Client: The target is a fungal glutaredoxin.
Target sequence: MFRPHMMLRSGLAGARRMLSTEMKSALDSAVSSAPVVLFMKGTPEQPQCGFSRNTIQILGYQGVDPKKFAAYNVLEDPELRNGIKEYSSWPTIPQLYINKEFIGGHDIVVSMSESGELADLLEKEDVLVEE
Starting design, VH then VL, each chain numbered in order from its first residue: VH: QVQLVQSGAEVKKPGSSVKVSCKASGYTISRGVVHWVRQAPGQGLEWIGYIITNFGFKEYNQKFKDKATITADESTNTAYMELSSLRSEDTAVYYCAREKRHLDYWGQGTLVTVSS VL: DIQMTQSPSTLSASVGDRVTITCSASSSVRNLHWYQQKPGKAPKLLIYTNDNLESGVPARFSGSGSGTEFTLTISSLQPDDFATYYCHQSNYTTSTFGQGTKVEVK

Here is the predicted structure of the unmutated complex.
């Protein structure tokens, strides 16, 4: 029995899961869900790798407003984990987005933090807790 | 006029616990890091740990991992440190301090005396 | 862990003396801070990020150094400067104080 919904899923899901229109739309929504978005292993409360832990620590130290922040745990969804790497053309987790723009992974965030560039960017984008 | 006001001095028996409060005013406690530092009589400053209140993230000096529990309540703009299984060597002044780039504001200190 | 060693542990000095306190780190430190503490009082920030004078701190205080070696200098010691001084570093994983340097009347 032919079902148009099932055939579409079967044909597209098997061959193009990471690049599907559905996956890209979901990632666009996730990246837009807050001014600051982090794709990480684990949660901000319980990071599951050292790079994710260090990245969330840096954001916290800078004073990022939790009301302007969203985190996505890629360990809960293998399609998300693979999809976000394809979406950004960046091979590692974590991945930081600010106002829909990909900023970088762990090493870039550390470098920007040490140089003061991260603090300047966060202030400019108005994503810090009000004093 | 950032200010950190700590709870009053405590006298405790060995084996008991104590919870020291640190109430912030003049800023929002989630805009910064709250550290806890102790100073035993006649001794230097010793870092206990910190909390990043806006994410609930904590770090401890390994010496204090099983001794201290750091928490915060953003609704009251207050950080807390609880010390468990108190012993006489835990007698010290305990400070909270705010860090944005450095420890720029300190509480007045809370003397915890552990004696029978 | 970064260990911070201050030298000397105790220093006897007279009013008007130039006082120099050093802080050595076991590995490179990005930002080093200096605090003054008087008996019964909380520490007070003097110098932040190696060489920046905190607002309201007298100009006779200065900091210098980078990497693993840092210095606090009091150009002309005043009666108010007899105190204990601490160097301090922190990062997002650890925080470390030097053991302190007591500056006392000669």
């Amino acid at each position: 029995m032919f079902r148009p919904h099932m055939m579409l899923r079967s044909g597209l899901a098997g061959a193009r899961r990471m690049l599907s229109t559905e996956m890209k739309s979901a990632l666009d929504s996730a990246v837009s869900s807050a001014p600051v978005v982090l794709f990480m292993k684990g949660t901000p409360e319980q990071p599951q790798c050292g790079f994710s832990r260090n990245t969330i620590q840096i954001l916290g130290y800078q004073g990022v407003d939790p009301k302007k922040f969203a985190a996505y745990n890629v360990l809960e969804d293998p399609e998300l984990r693979n999809g976000i790497k394809e979406y950004s053309s960046w091979p590692t987790i974590p991945q930081l987005y600010i106002n829909k723009e990909f900023i970088g992974g762990h090493d870039i965030v550390v470098s920007m933090s040490e140089s003061g560039e991260l603090a300047d960017l966060l202030e400019k984008e108005d994503v810090l807790v009000e004093e | 006029q950032v200010q950190l006001v700590q709870s009053g001095a405590e006298v405790k028996k060995p084996g008991s616990s104590v919870k020291v409060s640190c109430k912030a005013s003049g800023y929002t406690i989630s805009r910064g890091v709250v550290h806890w530092v102790r100073q035993a009589p006649g001794q230097g400053l010793e870092w206990i740990g910190y909390i990043i209140t806006n994410f609930g993230f904590k770090e401890y000096n390994q010496k204090f991992k099983d001794k201290a529990t750091i928490t915060a309540d953003e609704s009251t703009n207050t950080a807390y440190m609880e010390l468990s299984s108190l012993r006489s060597e835990d007698t010290a002044v305990y400070y909270c301090a705010r860090e944005k780039r450095h420890l720029d504001y300190w509480g007045q200190g809370t003397l915890v005396t552990v004696s029978s | 862990d970064i260990q911070m060693t201050q030298s000397p542990s105790t220093l006897s000095a007279s009013v008007g003396d130039r006082v120099t306190i050093t802080c050595s780190a076991s590995s490179s430190v990005r930002n080093l801070h200096w605090y003054q503490q008087k008996p019964g009082k909380a520490p007070k920030l003097l110098i932040y990020t190696n060489d920046n004078l905190e607002s309201g701190v007298p100009a006779r205080f200065s900091g210098s150094g980078s990497g693993t070696e840092f210095t606090l200098t009091i150009s002309s010691l005043q009666p108010d400067d007899f105190a204990t001084y601490y160097c301090h570093q922190s990062n997002y994983t650890t925080s470390t104080f030097g053991q302190g340097t007591k500056v006392e009347v000669k």
Every structure and every verdict on binding discussed here is computed, not measured.

Client: Take VH first. What does glutamate 59 to leucine do, in CDR-H2?

Consultant: It is predicted to boost binding by a large margin, and it becomes the running best. That is surprising on contacts alone: Glu59 forms a salt bridge with the target's Arg53 and a hydrogen bond to its Gln57, while Leu59 has no steady contact. Perhaps the charged side chain pays more to shed its water than those bonds return, but the contacts don't show this.

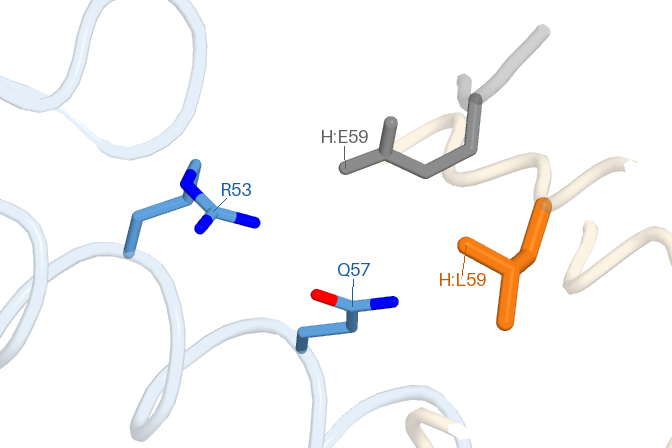
VH glutamate 59 to leucine, with the old side chain gray, the new one orange and the target's Arg53 and Gln57 blue. Only one of the repeated predictions is pictured each time, with dashes for its possible hydrogen bonds; the description keeps to bonds found in a majority of the models.

Client: Now VL, in CDR-L3: tyrosine 92 to leucine, with VH Leu59 kept?

Consultant: Predicted binding is far weaker, so Tyr92 stays. Tyr92 packs against the target's Asn54, Gln57, Ile58 and Tyr61, and its backbone hydrogen-bonds to Gln57. Leu92 still covers Gln57, Ile58 and Tyr61 but loses Asn54 and the backbone bond. Leucine is smaller and has no aromatic ring, which probably leaves this patch less well filled.

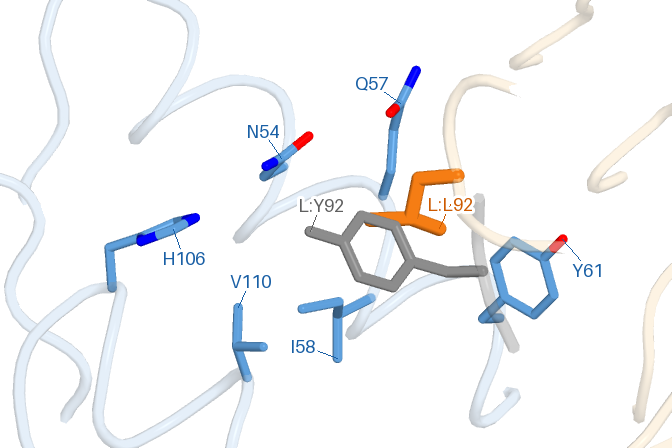
VL tyrosine 92 to leucine, beside the target's Asn54, Gln57, Ile58 and Tyr61.

Client: What about three VH substitutions together: valine 33 to alanine in CDR-H1, with tyrosine 50 to asparagine and phenylalanine 57 to methionine in CDR-H2?

Consultant: The trio is inferior by the score, and none of it is kept. Val33 packs on the target's Tyr61, which Ala33 hardly reaches. Tyr50 packs on Tyr61 too and hydrogen-bonds to Gln57; Asn50 holds neither. Met57 keeps Ile56 and Gln57 but gives up Arg53. The likely cost is lost bulk around Tyr61, though the design can't say which substitution matters most.

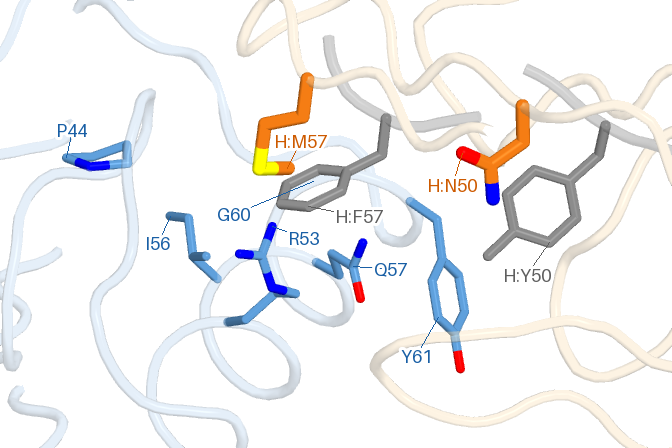
VH phenylalanine 57 to methionine and tyrosine 50 to asparagine, near the target's Arg53, Gln57 and Tyr61.

Client: And phenylalanine 55 to leucine in VH CDR-H2, paired with asparagine 91 to valine in VL CDR-L3?

Consultant: This pair underperforms the running best in silico by a wide margin and is dropped. Leu55 still packs on the target's Ile56, Gly60 and Pro66, gaining Leu59 but losing Phe69. Asn91 has a backbone hydrogen bond to Tyr61, and Val91 makes only slight contact there. That missing bond may contribute, but the two changes aren't separated.

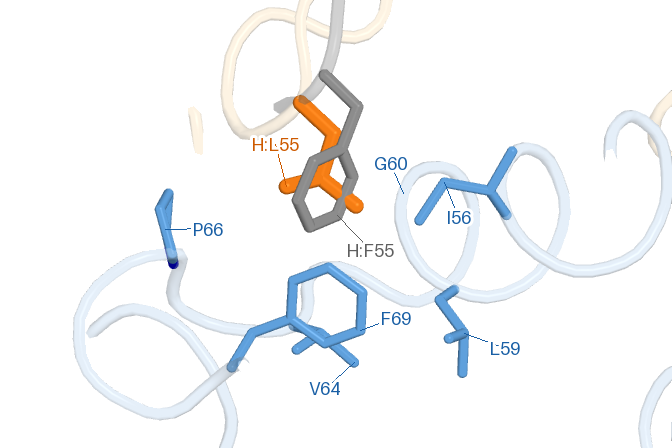
VH phenylalanine 55 to leucine, among the target's Ile56, Leu59, Gly60, Pro66 and Phe69.

Client: Suppose VH phenylalanine 55 to leucine comes instead with serine 30 to leucine in CDR-H1 and phenylalanine 57 to tyrosine in CDR-H2?

Consultant: Predicted binding is stronger, and all three join Leu59 in the running best. Leu30 packs on the target's Val129, as Ser30 does, but with a greasier side chain. Leu55 rests on Ile56, Leu59, Gly60 and Phe69. Tyr57 keeps Arg53, Ile56 and Gln57 and adds Pro47. Better nonpolar contact is a plausible reason, with the credit shared. Leu55 can evidently sit in a good design, so it need not be what sank the previous pair.

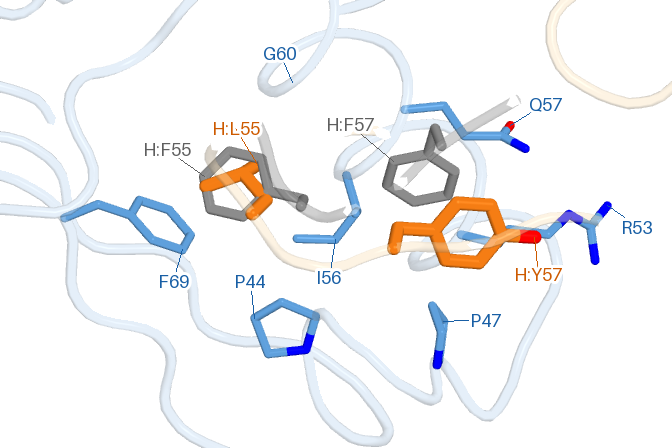
VH phenylalanine 55 to leucine and phenylalanine 57 to tyrosine, near the target's Pro47, Arg53, Ile56, Gln57 and Phe69.

Client: Next, arginine 31 to leucine in VH CDR-H1, leucine 55 to proline in VH CDR-H2, and arginine 30 to threonine in VL CDR-L1?

Consultant: Together they are predicted to diminish binding severely, and the running best stands. VH Arg31 has a salt bridge with the target's Glu131 and a hydrogen bond to the backbone of Val129; Leu31 only packs on those two residues. Pro55 abandons the pocket Leu55 fills and grazes Pro44. In VL, Arg30 gives up its salt bridge with Glu114, though Thr30 hydrogen-bonds to that residue's backbone. Lost charge pairing and lost nonpolar packing both look costly, in unknown proportion.

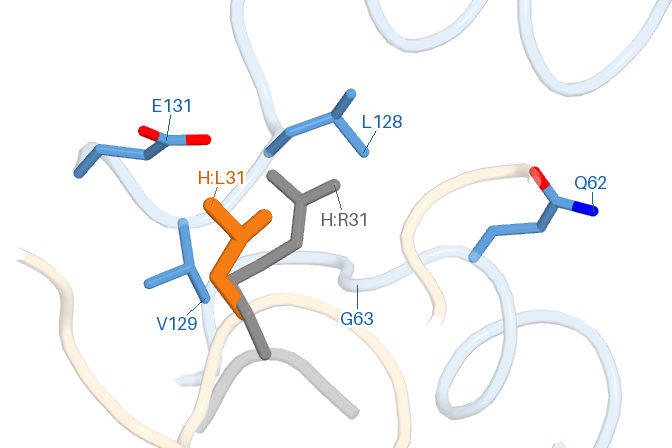
VH arginine 31 to leucine, near the target's Gly63, Leu128, Val129 and Glu131.

Client: Does a bigger side chain help at VH isoleucine 52 to phenylalanine, in CDR-H2?

Consultant: No, this substitution alone is far inferior by the score, and Ile52 remains. Both side chains pack on the target's Gln57, Gly60 and Tyr61, so the direct contacts don't explain the drop. VL Arg30 does lose its salt bridge with Glu114. The larger ring may simply be too bulky here.

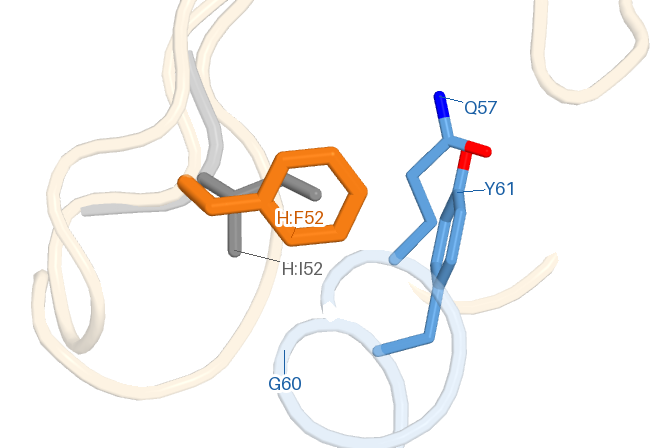
VH isoleucine 52 to phenylalanine, against the target's Gln57, Gly60 and Tyr61.

Client: In VH CDR-H1, what of threonine 28 to glycine with leucine 30 to glutamate?

Consultant: Predicted binding is much weaker, so both are rejected. Thr28 has only light contact with the target's Val129 and Glu130, and Gly28 has none that lasts. Leu30 packs on Val129, whereas Glu30 finds no steady partner. A negative charge suits neither a nonpolar valine nor the acidic residues close by, which probably hurts, though the glycine can't be cleared.

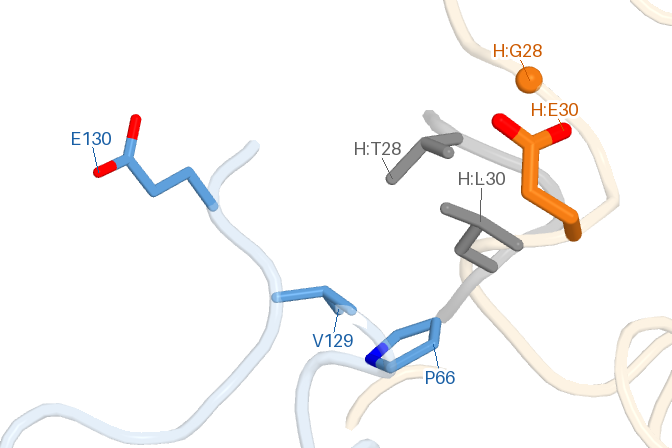
VH leucine 30 to glutamate and threonine 28 to glycine, near the target's Val129 and Glu130.

Client: What about a very small step, VH glycine 56 to alanine in CDR-H2?

Consultant: It is level with the running best, so Gly56 is kept. Ala56 packs on the target's Glu45, which Gly56 only brushes, and neighbouring Tyr57 gains a hydrogen bond to Gln57. The added methyl group is probably too small to matter much at this edge.

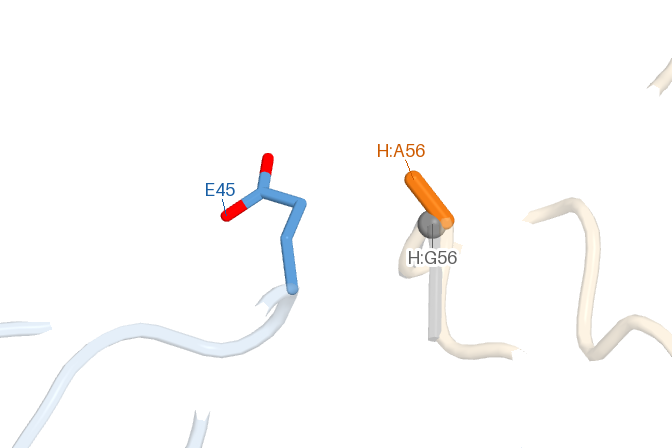
VH glycine 56 to alanine, beside the target's Glu45.

Client: Now tyrosine 50 to alanine and asparagine 54 to serine, both in VH CDR-H2, with arginine 30 to glycine in VL CDR-L1?

Consultant: This design falls far below the running best in silico, and nothing carries over. Ala50 loses Tyr50's hydrogen bond to the target's Gln57 and its packing on Tyr61. Asn54 hydrogen-bonds to the backbones of Gly60 and Val64; Ser54 scarcely meets Gly60. VL Gly30 can't form Arg30's salt bridge with Glu114. All three shorten a side chain that was in use, a likely cause that can't be divided among them.

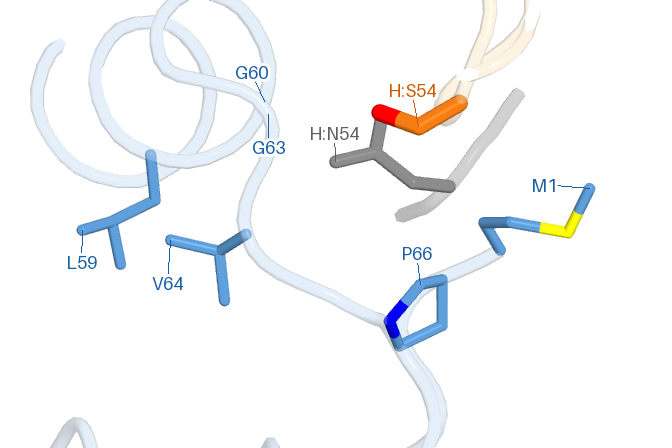
VH asparagine 54 to serine, near the target's Gly60, Gly63 and Val64.

Client: Then test that position by itself: VH tyrosine 50 to glutamine?

Consultant: On its own it is predicted to diminish binding greatly, and Tyr50 stays. Gln50 hydrogen-bonds to the target's Tyr61 but loses the packing on it, along with the bond to Gln57. A polar chain without a ring seems a poor replacement for tyrosine.

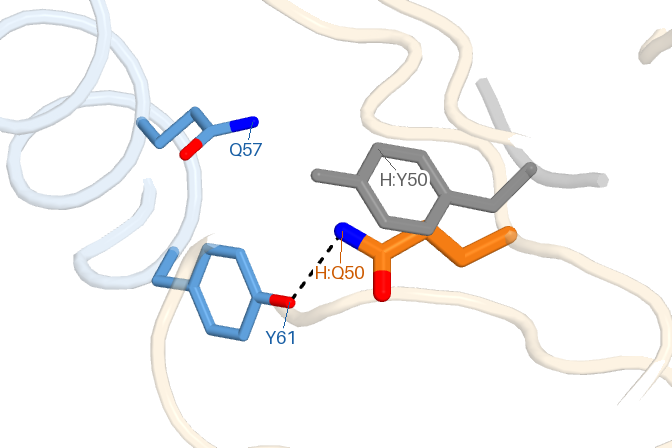
VH tyrosine 50 to glutamine, facing the target's Gln57 and Tyr61.

Client: Would a greasy side chain do better there, VH tyrosine 50 to methionine?

Consultant: This too is weaker than the running best by prediction, though the drop is less severe than with glutamine. Met50 makes only passing contact with the target's Gln57 and Tyr61. It has neither an aromatic ring nor a hydroxyl, and tyrosine probably benefits from having both.

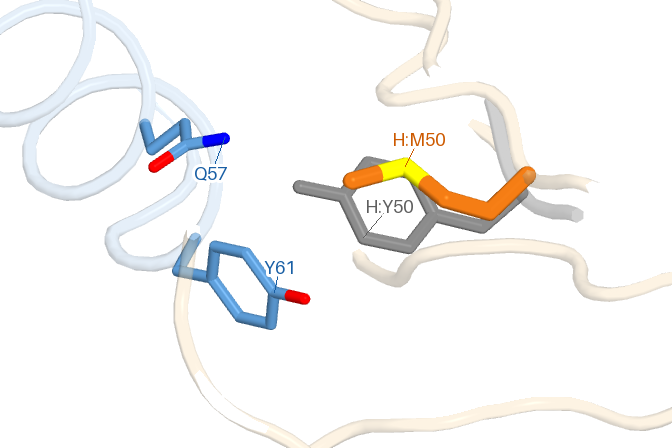
VH tyrosine 50 to methionine, facing the target's Gln57 and Tyr61.

Client: How about asparagine 54 to leucine in VH CDR-H2, with tyrosine 92 to tryptophan in VL CDR-L3?

Consultant: The pair is far inferior by the score, despite touching more of the target. Trp92 spreads over Asn54, Gln57, Ile58, Tyr61, Val110, Ser113 and Glu114, but the backbone bond to Gln57 goes. Leu54 packs on Gly63 and Pro66 and, being nonpolar, can't replace Asn54's hydrogen bonds to the backbones of Gly60 and Val64. Those losses may outweigh the wider contact; which change does more harm is unresolved.

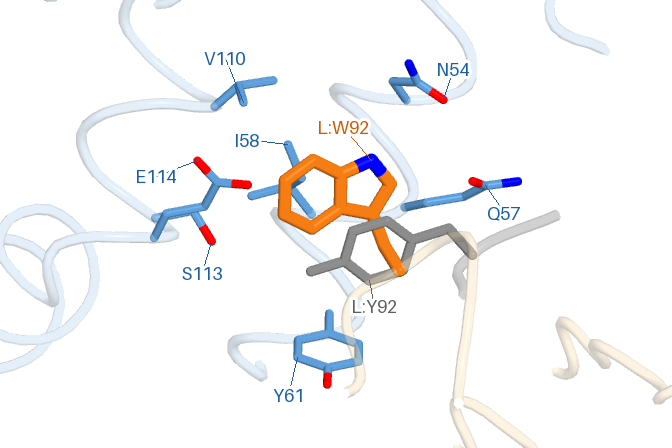
VL tyrosine 92 to tryptophan, among the target's Gln57, Ile58, Tyr61, Val110 and Glu114.

Client: And a like-for-like charge, VH lysine 100 to arginine in CDR-H3?

Consultant: Predicted binding is essentially unchanged, and Lys100 is retained. Either residue forms a salt bridge with the target's Glu131, so the positive charge is probably what counts.

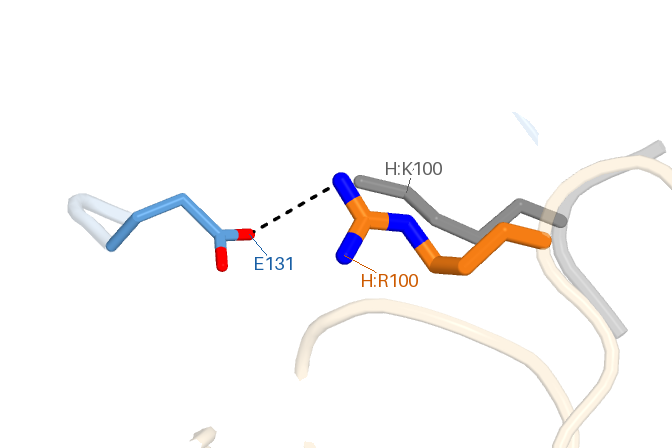
VH lysine 100 to arginine, beside the target's Glu131.

Client: Back in CDR-H2, what does VH leucine 55 to tryptophan do?

Consultant: It underperforms badly in silico, so Leu55 holds its place. Trp55 keeps the target's Ile56, Leu59, Gly60 and Phe69, and even adds packing on Val64 and a hydrogen bond to its backbone. Elsewhere, Leu30 comes off Val129 and Asn54 loses Gly60. The bulky side chain may be disturbing its neighbours.

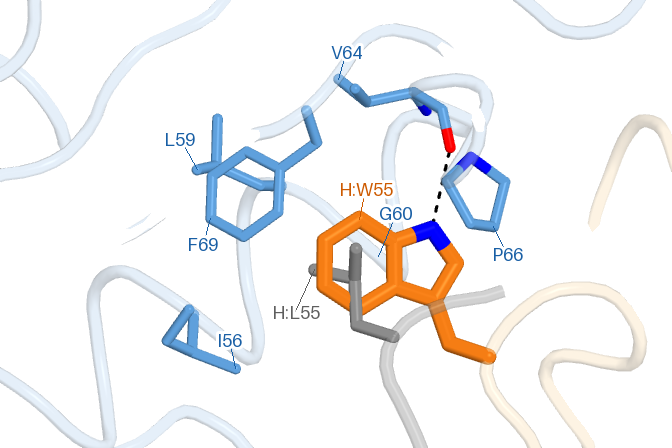
VH leucine 55 to tryptophan, among the target's Ile56, Leu59, Gly60, Val64 and Phe69.

Client: Try threonine 28 to asparagine in VH CDR-H1 with threonine 93 to asparagine in VL CDR-L3?

Consultant: Together they are superior by the score, and both enter the running best. VH Asn28 packs on the target's Val129, where Thr28 has only a loose touch. VL Thr93 lies close to Arg53 and Gln57 without a firm contact, and Asn93 hydrogen-bonds to both. The amide side chain's greater capacity for hydrogen bonds probably helps, but the gain belongs to the pair.

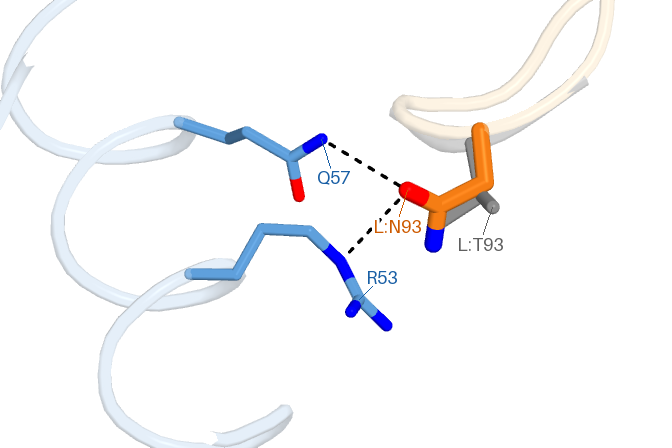
VL threonine 93 to asparagine, beside the target's Arg53 and Gln57.

Client: On that design, what do valine 33 to isoleucine in CDR-H1 and isoleucine 52 to phenylalanine in CDR-H2 do, both in VH?

Consultant: Predicted binding is weaker, and neither is adopted. Ile33 has less hold on the target's Tyr61 than Val33. Phe52 again packs on the same Gln57, Gly60 and Tyr61 as Ile52, but Tyr50 loses its bond to Gln57 and Glu99 its bond to Tyr61. Extra bulk in this area seems unwelcome, a reading that fits Phe52's earlier result alone.

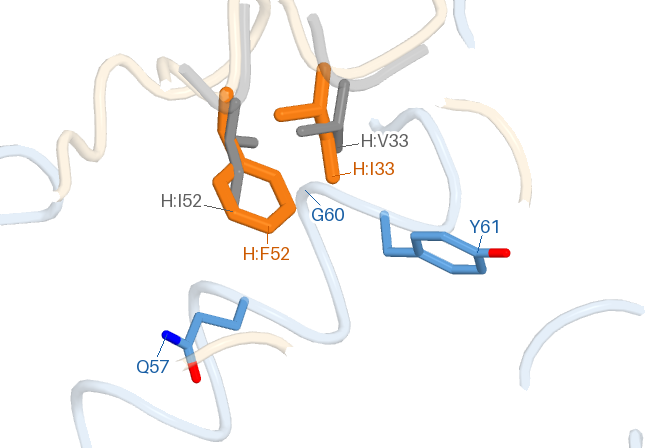
VH isoleucine 52 to phenylalanine and valine 33 to isoleucine, against the target's Gln57, Gly60 and Tyr61.

Client: Which design stands at the end, and how does it differ from the start?

Consultant: The best is the one with VH Asn28, Leu30, Leu55, Tyr57 and Leu59 and VL Asn93, predicted to bind far more strongly than the starting design.
Final design, VH then VL: VH: QVQLVQSGAEVKKPGSSVKVSCKASGYNILRGVVHWVRQAPGQGLEWIGYIITNLGYKLYNQKFKDKATITADESTNTAYMELSSLRSEDTAVYYCAREKRHLDYWGQGTLVTVSS VL: DIQMTQSPSTLSASVGDRVTITCSASSSVRNLHWYQQKPGKAPKLLIYTNDNLESGVPARFSGSGSGTEFTLTISSLQPDDFATYYCHQSNYNTSTFGQGTKVEVK

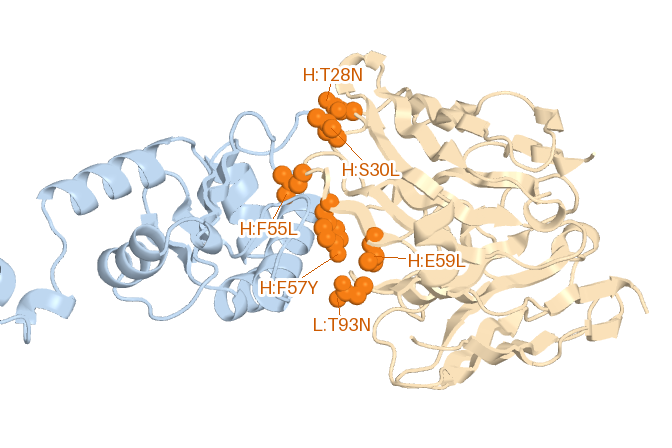
The whole final complex, target pale blue and binder pale orange, with the side chains that differ from the start as orange spheres.

Client: So what does this target want from a binder?

Consultant: The predictions favor a snug, mostly nonpolar centre with well-placed polar contacts around it. Around the target's Tyr61 and Gln57, they favor tyrosine at VH 50, where glutamine and methionine each fail alone, and isoleucine rather than phenylalanine at VH 52. Tyrosine is also the choice at VL 92: leucine alone is much worse, and tryptophan fails in company. Valine at VH 33 is the safer pick, though its alternatives were only tried alongside other changes.

Near Ile56, Leu59 and Phe69, leucine at VH 55 serves well and tryptophan does not. Tyrosine at VH 57 and leucine at VH 30 arrive in the same winning set, so their separate worth is open. Leucine at VH 59 clearly beats glutamate, for reasons the contacts leave unclear.

At the acidic end of the target, a positive charge at VH 100 suits Glu131, as lysine or arginine. Arginines at VH 31 and VL 30 pair with Glu131 and Glu114, and designs lacking them do worse, always with other changes present. Asparagine at VH 54 reaches the backbones of Gly60 and Val64, and asparagines at VH 28 and VL 93 help as a pair. What the predictions advise against is oversized rings at VH 52 and 55, swapping out the tyrosine at VH 50, and, more tentatively, negative charge at VH 30. More contacts alone do not guarantee a better prediction.